Scientist: The surface this nanobody covers is a mostly helical patch of bacterial holo-[acyl-carrier-protein] synthase, where aromatic side chains lie beside charged ones.

The target sequence is: MVGVDLVEVGRIRDVASRFGDRFLKRVFTRRELEYCTGRRDPYPHLAARWAAKEAFVKALGAGFGRGIKWKDVELLPGGDRPYLVLSGRASELLGEGRAEVSISHTDSYAVAVVVIFPR

The starting nanobody is: QVQLVESGGGLVQAGGSLRLSCAASGRSIIGYIVGWFRQAPGKERESVAAIIVPFDLTHYADSVKGRFTISRDNSKNTVYLQMNSLKPEDTAVYYCAAENLRSSGRPGQYQYWGQGTQVTVSS

Predicted structure:
């Protein structure tokens, strides 16, 4: 099972400018915000996390309207590559499966691919 | 395709109240940012209020803060604008608009617009 999502960095920037930190804190975990705001421009990195969350729910064939919260899908920096941490309803629906992620971005776009390997 | 239909406009005396409704069809508004805009004669269209539907996060123009409240009823696929303490300056055609929160479209560009409903506030 595979999901892909392409995100315009400017969309994340625009929504954050209109709705402020309330939007950011609703979508992203504290660890995600700490990492991204440590960058010169946080928005490509925030867009990549948005894309990873979207790609994961697409790979499951589910949606955020099925009780999965945005913060249930967390993308953290790893040594070699970023990795997903799943909690709540996202973890329940994944079950004994395994999710792998890859991301890339420019100043303008972020993309994430998630592959779910069933048990 | 999302279709938006505004209702609830009319003539009201200054200090009065109106509730506008924006009924959506075609798709659920759960994945959308829904906004209210207004345009007075000879003026540019301006944002009044917006809501990120799935998060219930709201934003208001300074000119309406404390007087207007945006809300939604997902079961009716409808967004409301409660307008209290109306002033003659609030006279305008009010438009409902929607943009998909999760789309890769242009930032800040609302894709769907209603036809508008007239609000007239007499002194």
């Amino acid at each position: 099972m595979v999901g892909v999502d392409l995100v315009e960095v400017g969309r994340i920037r625009d929504v954050a400018s209109r709705f402020g930190d309330r939007f950011l804190k609703r979508v992203f975990t504290r660890r995600e915000l700490e990492y991204c705001t440590g960058r010169r421009d946080p928005y490509p990195h925030l867009a990549a996390r948005w894309a990873a969350k979207e790609a994961f729910v697409k790979a499951l064939g589910a949606g955020f309207g099925r009780g999965i919260k945005w913060k249930d899908v967390e993308l953290l920096p790893g040594g070699d590559r970023p990795y997903l941490v799943l909690s709540g309803r996202a973890s329940e629906l994944l079950g004994e499966g395994r999710a792998e992620v890859s991301i890339s971005h420019t100043d303008s776009y972020a993309v994430a691919v998630v592959v779910i390997f069933p048990r | 395709q999302v279709q938006l239909v505004e209702s609830g406009g009319g003539l009201v005396q200054a200090g009065g109240s109106l509730r506008l409704s924006c009924a959506a069809s075609g798709r659920s508004i759960i994945g959308y940012i829904v906004g209210w805009f207004r345009q007075a004669p000879g003026k540019e269209r301006e944002s009044v209020a917006a809501i990120i539907v799935p998060f219930d996060l709201t934003h208001y123009a300074d000119s309406v803060k404390g007087r207007f409240t945006i809300s939604r009823d997902n079961s009716k696929n409808t967004v409301y604008l409660q307008m209290n303490s109306l002033k003659p300056e609030d006279t305008a055609v009010y438009y409902c608009a929607a943009e998909n929160l999760r789309s890769s479209g242009r930032p800040g560009q609302y894709q769907y617009w209603g036809q508008g409903t007239q609000v007239t506030v007499s002194s």

Numbering runs sequentially along each chain, without an antibody scheme. How does the binder sit?

Colleague: Its CDR2 loop covers the target's Phe19, Arg22, Phe23, Arg26, Val27 and Trp70, while CDR3 reaches Arg11, Asp14, Arg18, Trp50 and Glu54. The structures, and every judgment that binding rises, falls or holds, are computed rather than measured. Each trial is compared with the baseline, the best design so far.

Scientist: What does F55D+G105R do, in CDR2 and CDR3?

Colleague: It ranks far worse. The binder's Phe55 lies against the target's Phe23, Arg26, Val27 and Trp70, whereas aspartate keeps only Arg26, with a salt bridge. Arg105 loses glycine's backbone hydrogen bond to the target's Arg11. Stripping a ring from a hydrophobic patch is probably costly, but either replacement could contribute.

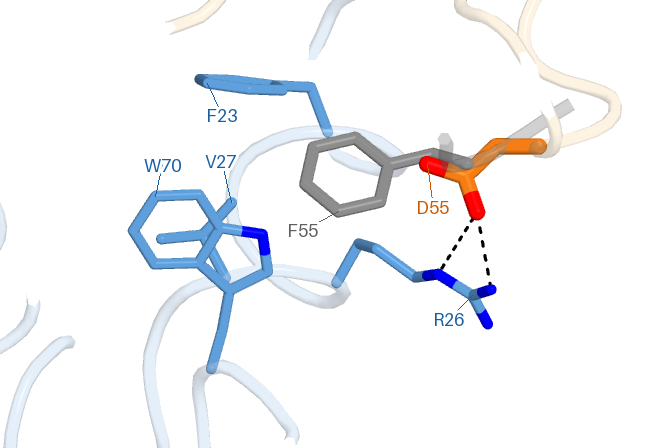
F55D beside the target's Phe23, Arg26, Val27 and Trp70, with the old side chain gray, the new one orange and target residues blue. In every panel, a dashed line is a polar contact in that particular model; some don't hold up in repeat predictions, and the text doesn't count them.

Scientist: And N100F+G108N, both in CDR3?

Colleague: Predicted binding is essentially unchanged, so the baseline stays. Binder position 100 hydrogen-bonds to the target's Arg11 through its backbone, which phenylalanine can also do. Gly108 only grazes the target's Asp14 and Arg18, so asparagine has little contact to lose.

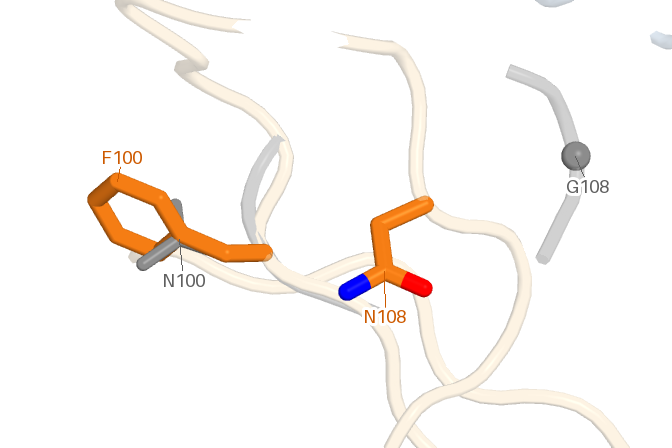
N100F+G108N, with the old binder laid onto the new pose and no target residue close enough to draw.

Scientist: What about Q109R, further along that loop?

Colleague: It ranks better and becomes the baseline. Neither glutamine nor arginine touches the target steadily here, so direct contacts don't explain the gain. Elsewhere, the binder's Ile33 and Ala50 pick up packing on the target's Val15 and Phe19 respectively, while its Arg106 loses a backbone hydrogen bond to Arg11.

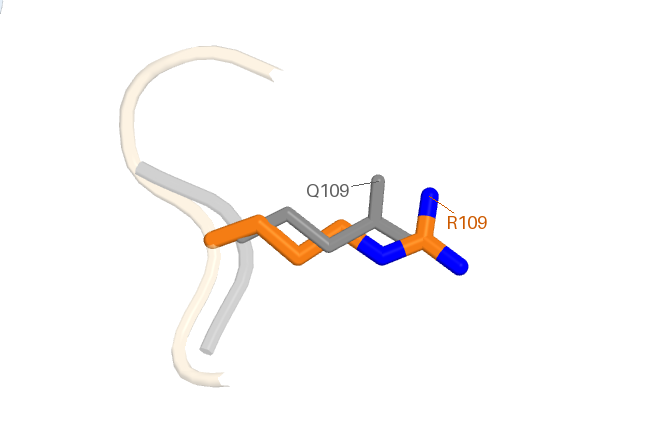
Q109R, with no target residue near enough to be shown.

Scientist: How does L57V+N100D fare?

Colleague: Predicted binding is improved, and both replacements carry forward. In CDR2, Val57 keeps leucine's contacts with the target's Arg22, Phe23 and Arg26 and adds Phe19. Asp100 retains the backbone bond to Arg11. The shorter valine may fit more snugly, and aspartate may suit the positive surroundings, but their contributions can't be separated.

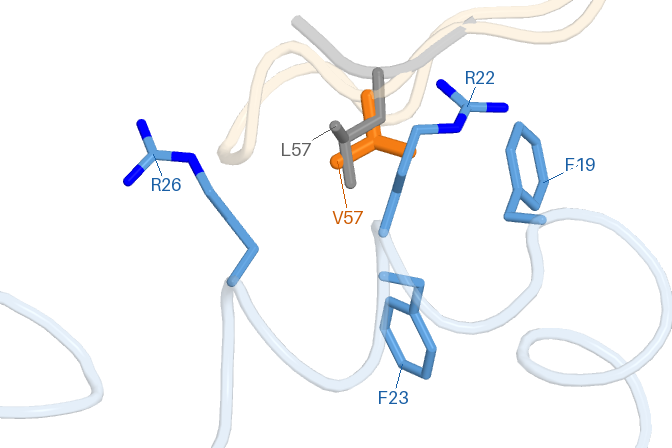
L57V among the target's Phe19, Arg22, Phe23 and Arg26.

Scientist: Next is P54I+S103E, one in each loop.

Colleague: This pair ranks better and joins the baseline. The binder's Ile54 brushes the target's Trp70, where proline had no steady contact. Glu103 gives up serine's hydrogen bonds to the target's Asp5 and Leu6 backbone, and only skims Arg11. However, the binder's Leu101 gains a backbone bond to Arg11, and its Ser104 and Gly105 engage the target's Glu8. The benefit may come from CDR3 settling differently, though neither replacement is isolated.

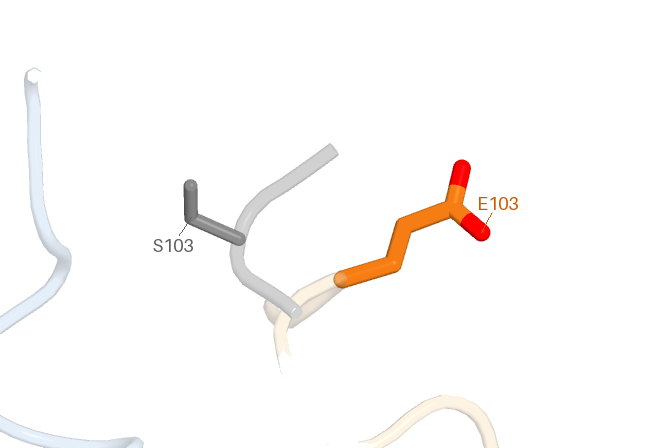
S103E, with the old binder superimposed on the new pose and no target residue within drawing range.

Scientist: What happens with I52L+F55E in CDR2?

Colleague: Predicted binding is sharply reduced. Leu52, like isoleucine, rests on the target's Phe19 and Phe23. Glu55 keeps Arg26 and Trp70 but loses the ring's contacts with Phe23, Val27 and Trp50, and the backbone bond to Arg26. A carboxylate seems a poor match for that largely nonpolar patch, although leucine may also cost something.

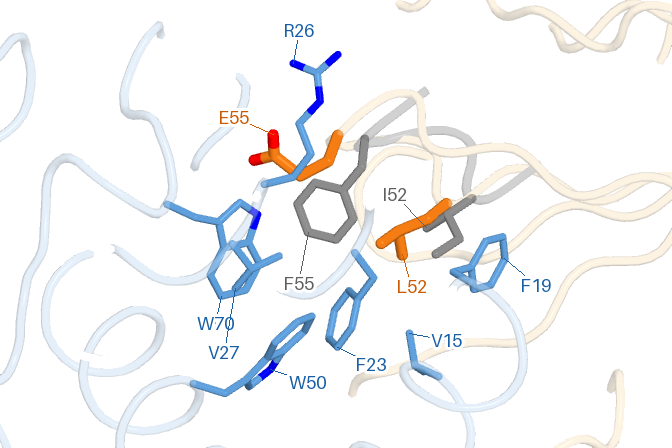
I52L+F55E with the target's Phe19, Phe23, Arg26, Val27, Trp50 and Trp70.

Scientist: And I52D alone?

Colleague: That ranks far worse. The binder's Asp52 touches the target's Phe19 but not Phe23, and its Val57 also loses Phe23. Placing a charge against aromatic rings probably sheds water without providing a compensating partner.

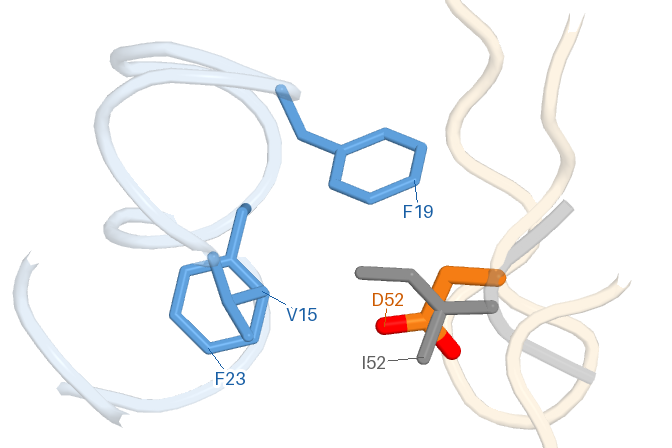
I52D near the target's Val15, Phe19 and Phe23.

Scientist: How about I52Y+F55Y?

Colleague: The design ranks far below the baseline. Tyr52 leaves the target's Phe19 and lies against Val15, Phe23 and Trp50. Tyr55 gains a hydrogen bond to Trp70 but loses Phe23 and Trp50. The binder's Glu99 also loses its salt bridge to Arg11. The larger side chains may crowd one another in this shared patch.

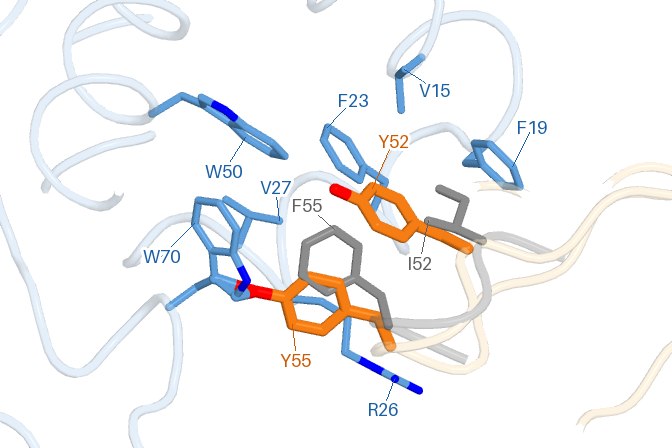
I52Y+F55Y amid the target's Val15, Phe19, Phe23, Trp50 and Trp70.

Scientist: What does I52A+R102G give?

Colleague: A large reduction in predicted binding. The binder's Ala52 keeps the target's Phe19 but falls short of Phe23. In CDR3, Gly102 has no steady contact, whereas arginine forms a salt bridge with the target's Glu54. Both hydrophobic packing and charge pairing go, so either loss could matter.

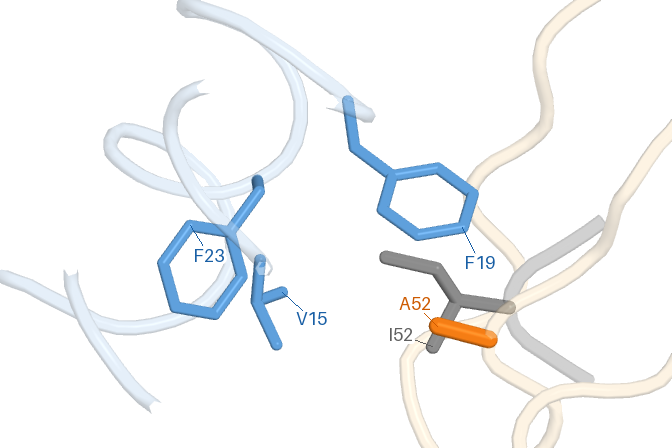
I52A alongside the target's Val15, Phe19 and Phe23.

Scientist: And I52L+R109H?

Colleague: It ranks worse. Leu52 still meets the target's Phe19 and Phe23. In the current baseline, the binder's Arg109 does reach the target, pairing with Asp14 and lying against the similarly charged Arg18. Histidine holds neither contact, but this trial can't tell which replacement is responsible.

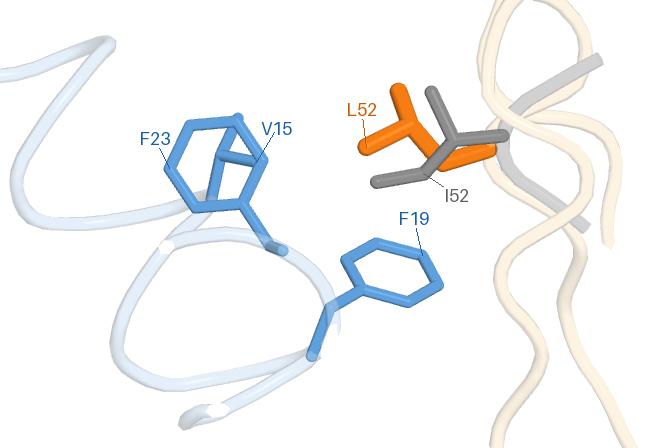
I52L next to the target's Val15, Phe19 and Phe23.

Scientist: What about E99G, near the start of CDR3?

Colleague: Predicted binding is greatly reduced. The binder's Glu99 forms salt bridges with the target's Arg11 and Arg18, despite the nearby negative Asp14. Glycine makes no steady contact, and the binder's Val57 also slips off Phe23 and Arg26. The acid appears to anchor the loop, and glycine's flexibility may add to the loss.

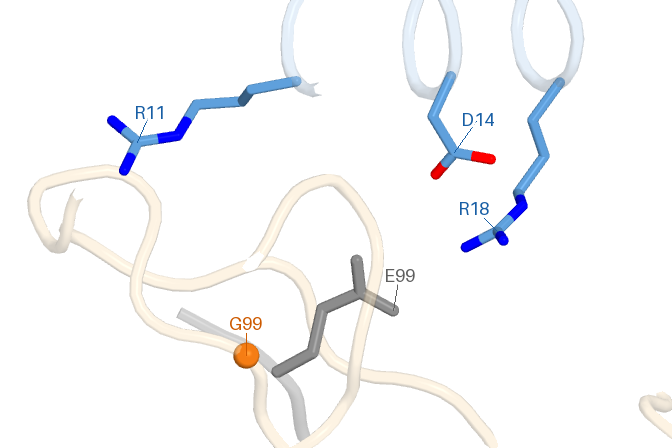
E99G with the target's Arg11, Asp14 and Arg18.

Scientist: How does I52A do by itself?

Colleague: It ranks worse. Alanine again keeps the target's Phe19 and loses Phe23, probably leaving a gap. The drop is smaller than with I52A+R102G, which suggests that the binder's Arg102 contributes too.

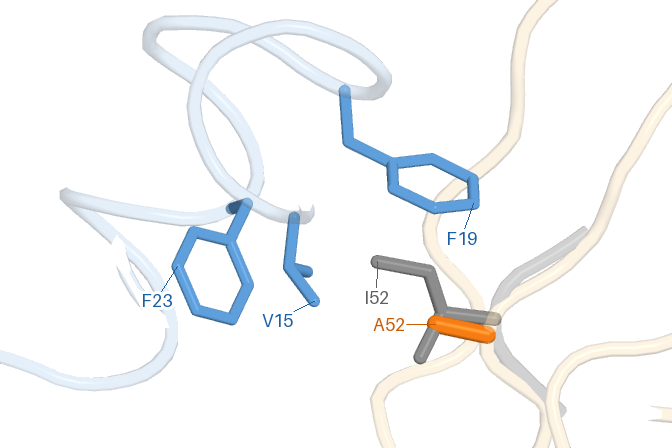
I52A shown with the target's Val15, Phe19 and Phe23.

Scientist: And D100M+S104T in CDR3?

Colleague: The ranking is about level, so neither is adopted. Met100 preserves the backbone bond to the target's Arg11, and Thr104 rests on Glu8 as serine does. Binder position 100 seems tolerant, since that bond survives with asparagine, phenylalanine, aspartate and methionine.

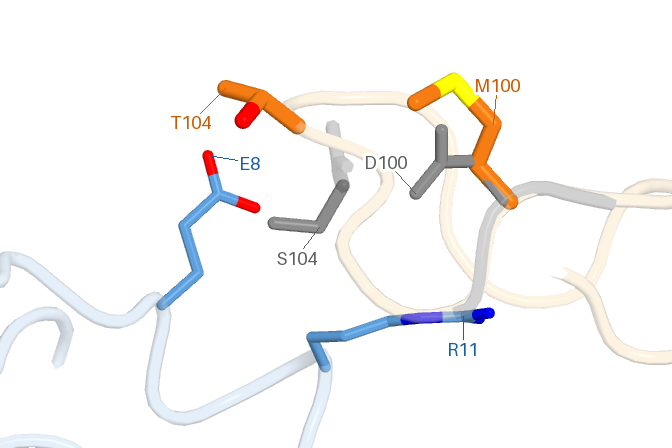
D100M+S104T beside the target's Glu8 and Arg11.

Scientist: What comes of F55N+R102S?

Colleague: It ranks far worse. The binder's Asn55 holds on to the target's Arg26 but abandons Phe23, Val27, Trp50 and Trp70, while Ser102 loses the bridge to Glu54. The binder's Ile54 gains packing on Phe64 and Trp70, apparently too little to compensate. Small polar side chains seem unable to fill these roles, though the two effects are mixed.

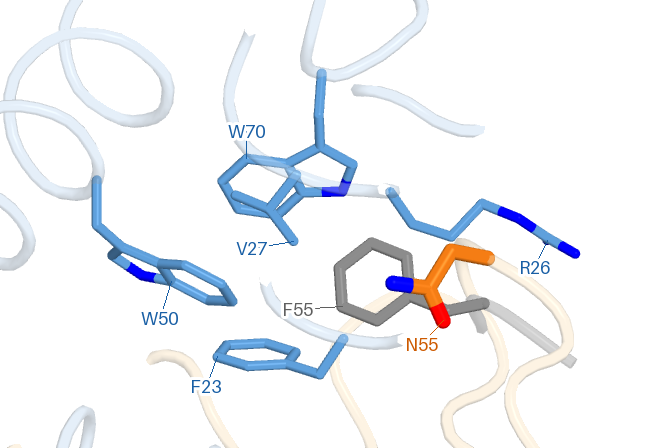
F55N facing the target's Phe23, Arg26, Val27, Trp50 and Trp70.

Scientist: And I52L on its own?

Colleague: Predicted binding is reduced. Leucine touches the same target residues, Phe19 and Phe23, but the binder's Val57 loses Phe23 and Arg26. Isoleucine branches nearer the backbone, and that shape may help its neighbours pack. Leucine could therefore account for the drop with I52L+R109H, while the steeper fall with I52L+F55E points to an added cost from Glu55.

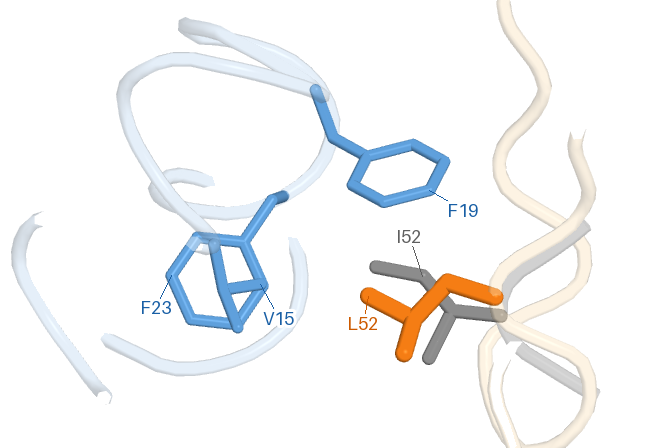
I52L against the target's Val15, Phe19 and Phe23.

Scientist: What does V57W do in CDR2?

Colleague: It ranks much worse. Tryptophan keeps the target's Phe19, Arg22 and Phe23 but loses Arg26. Further off, the binder's Gly105 and Tyr110 lose hydrogen bonds to Glu8 and Arg18 respectively. The bulky ring may disturb the seating of a binder that accommodates valine or leucine here.

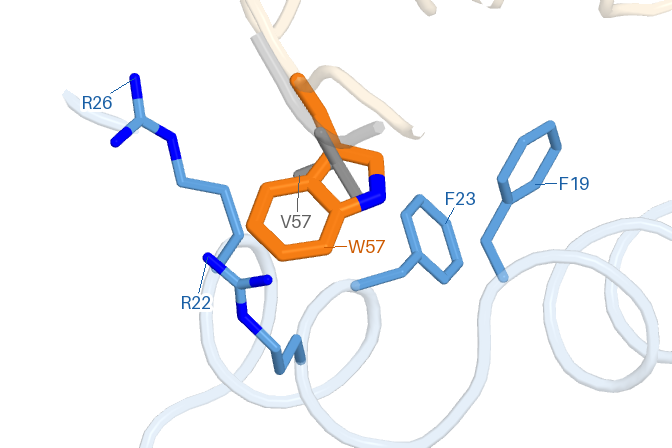
V57W by the target's Phe19, Arg22, Phe23 and Arg26.

Scientist: How about R102N+R109M?

Colleague: Predicted binding is reduced. The binder's Asn102 only grazes the target's Trp50 and Glu54, and Met109 has no steady contact. Both neutral side chains give up salt bridges, to Glu54 and Asp14 respectively, and the pair doesn't reveal which matters more.

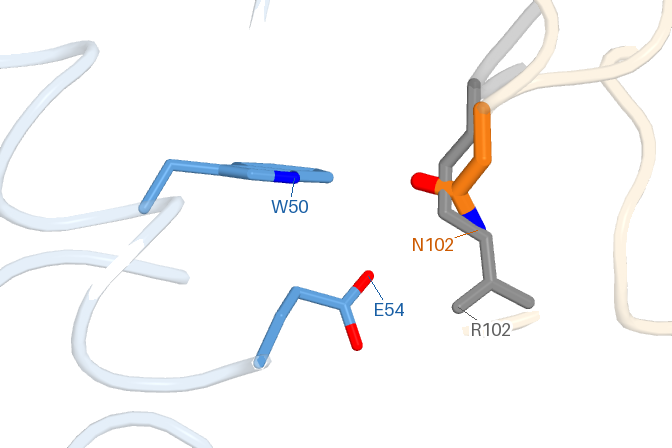
R102N near the target's Trp50 and Glu54.

Scientist: And R109P?

Colleague: Predicted binding is about unchanged, and the baseline keeps arginine. Proline loses the bridge to the target's Asp14 and just brushes Arg18. Perhaps arginine's attraction to Asp14 is offset by repulsion from Arg18. Since this bridge looks dispensable, position 102 is the likelier source of the loss with R102N+R109M.

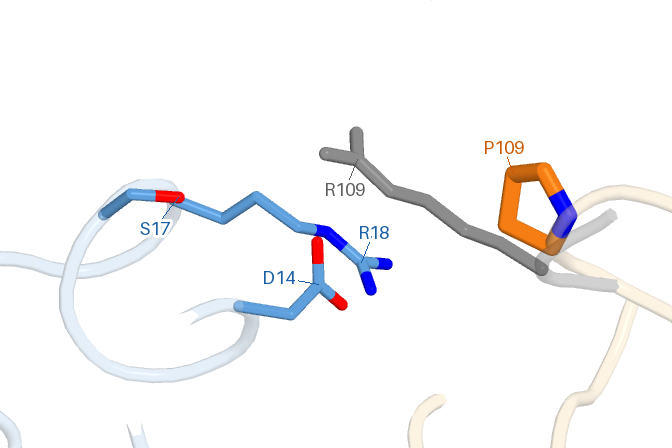
R109P with the target's Asp14, Ser17 and Arg18.

Scientist: Which design ranks best overall?

Colleague: The one carrying P54I+L57V+N100D+S103E+Q109R. It ranks far better than the start, and its interface is predicted with confidence.

Its sequence is: QVQLVESGGGLVQAGGSLRLSCAASGRSIIGYIVGWFRQAPGKERESVAAIIVIFDVTHYADSVKGRFTISRDNSKNTVYLQMNSLKPEDTAVYYCAAEDLRESGRPGRYQYWGQGTQVTVSS

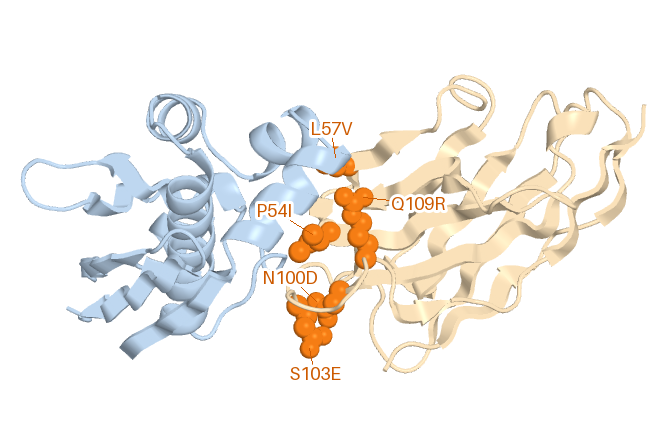
The final complex, with the target pale blue, the binder pale orange and side chains that differ from the start as orange spheres.

Scientist: So what does this target want from a binder?

Colleague: The predictions favor closely fitted hydrophobic side chains in CDR2. Binder position 52 prefers isoleucine against the target's Phe19 and Phe23, even over leucine, and compact valine suits position 57. Phe55 spans the target's Phe23, Arg26, Val27, Trp50 and Trp70. Every design replacing it ranks far worse, though each carries a second replacement.

In CDR3, the predictions favor an acid at binder position 99, between the target's Arg11 and Arg18, and probably arginine at 102, facing Glu54. Backbone hydrogen bonds to the target's Arg11 and Glu8 help seat the loop, while binder positions 100 and 109 allow more variety. They disfavor charged or small polar groups on the aromatic patch, a gap at 52, extra bulk at 57, and giving up the salt bridges at 99 and 102.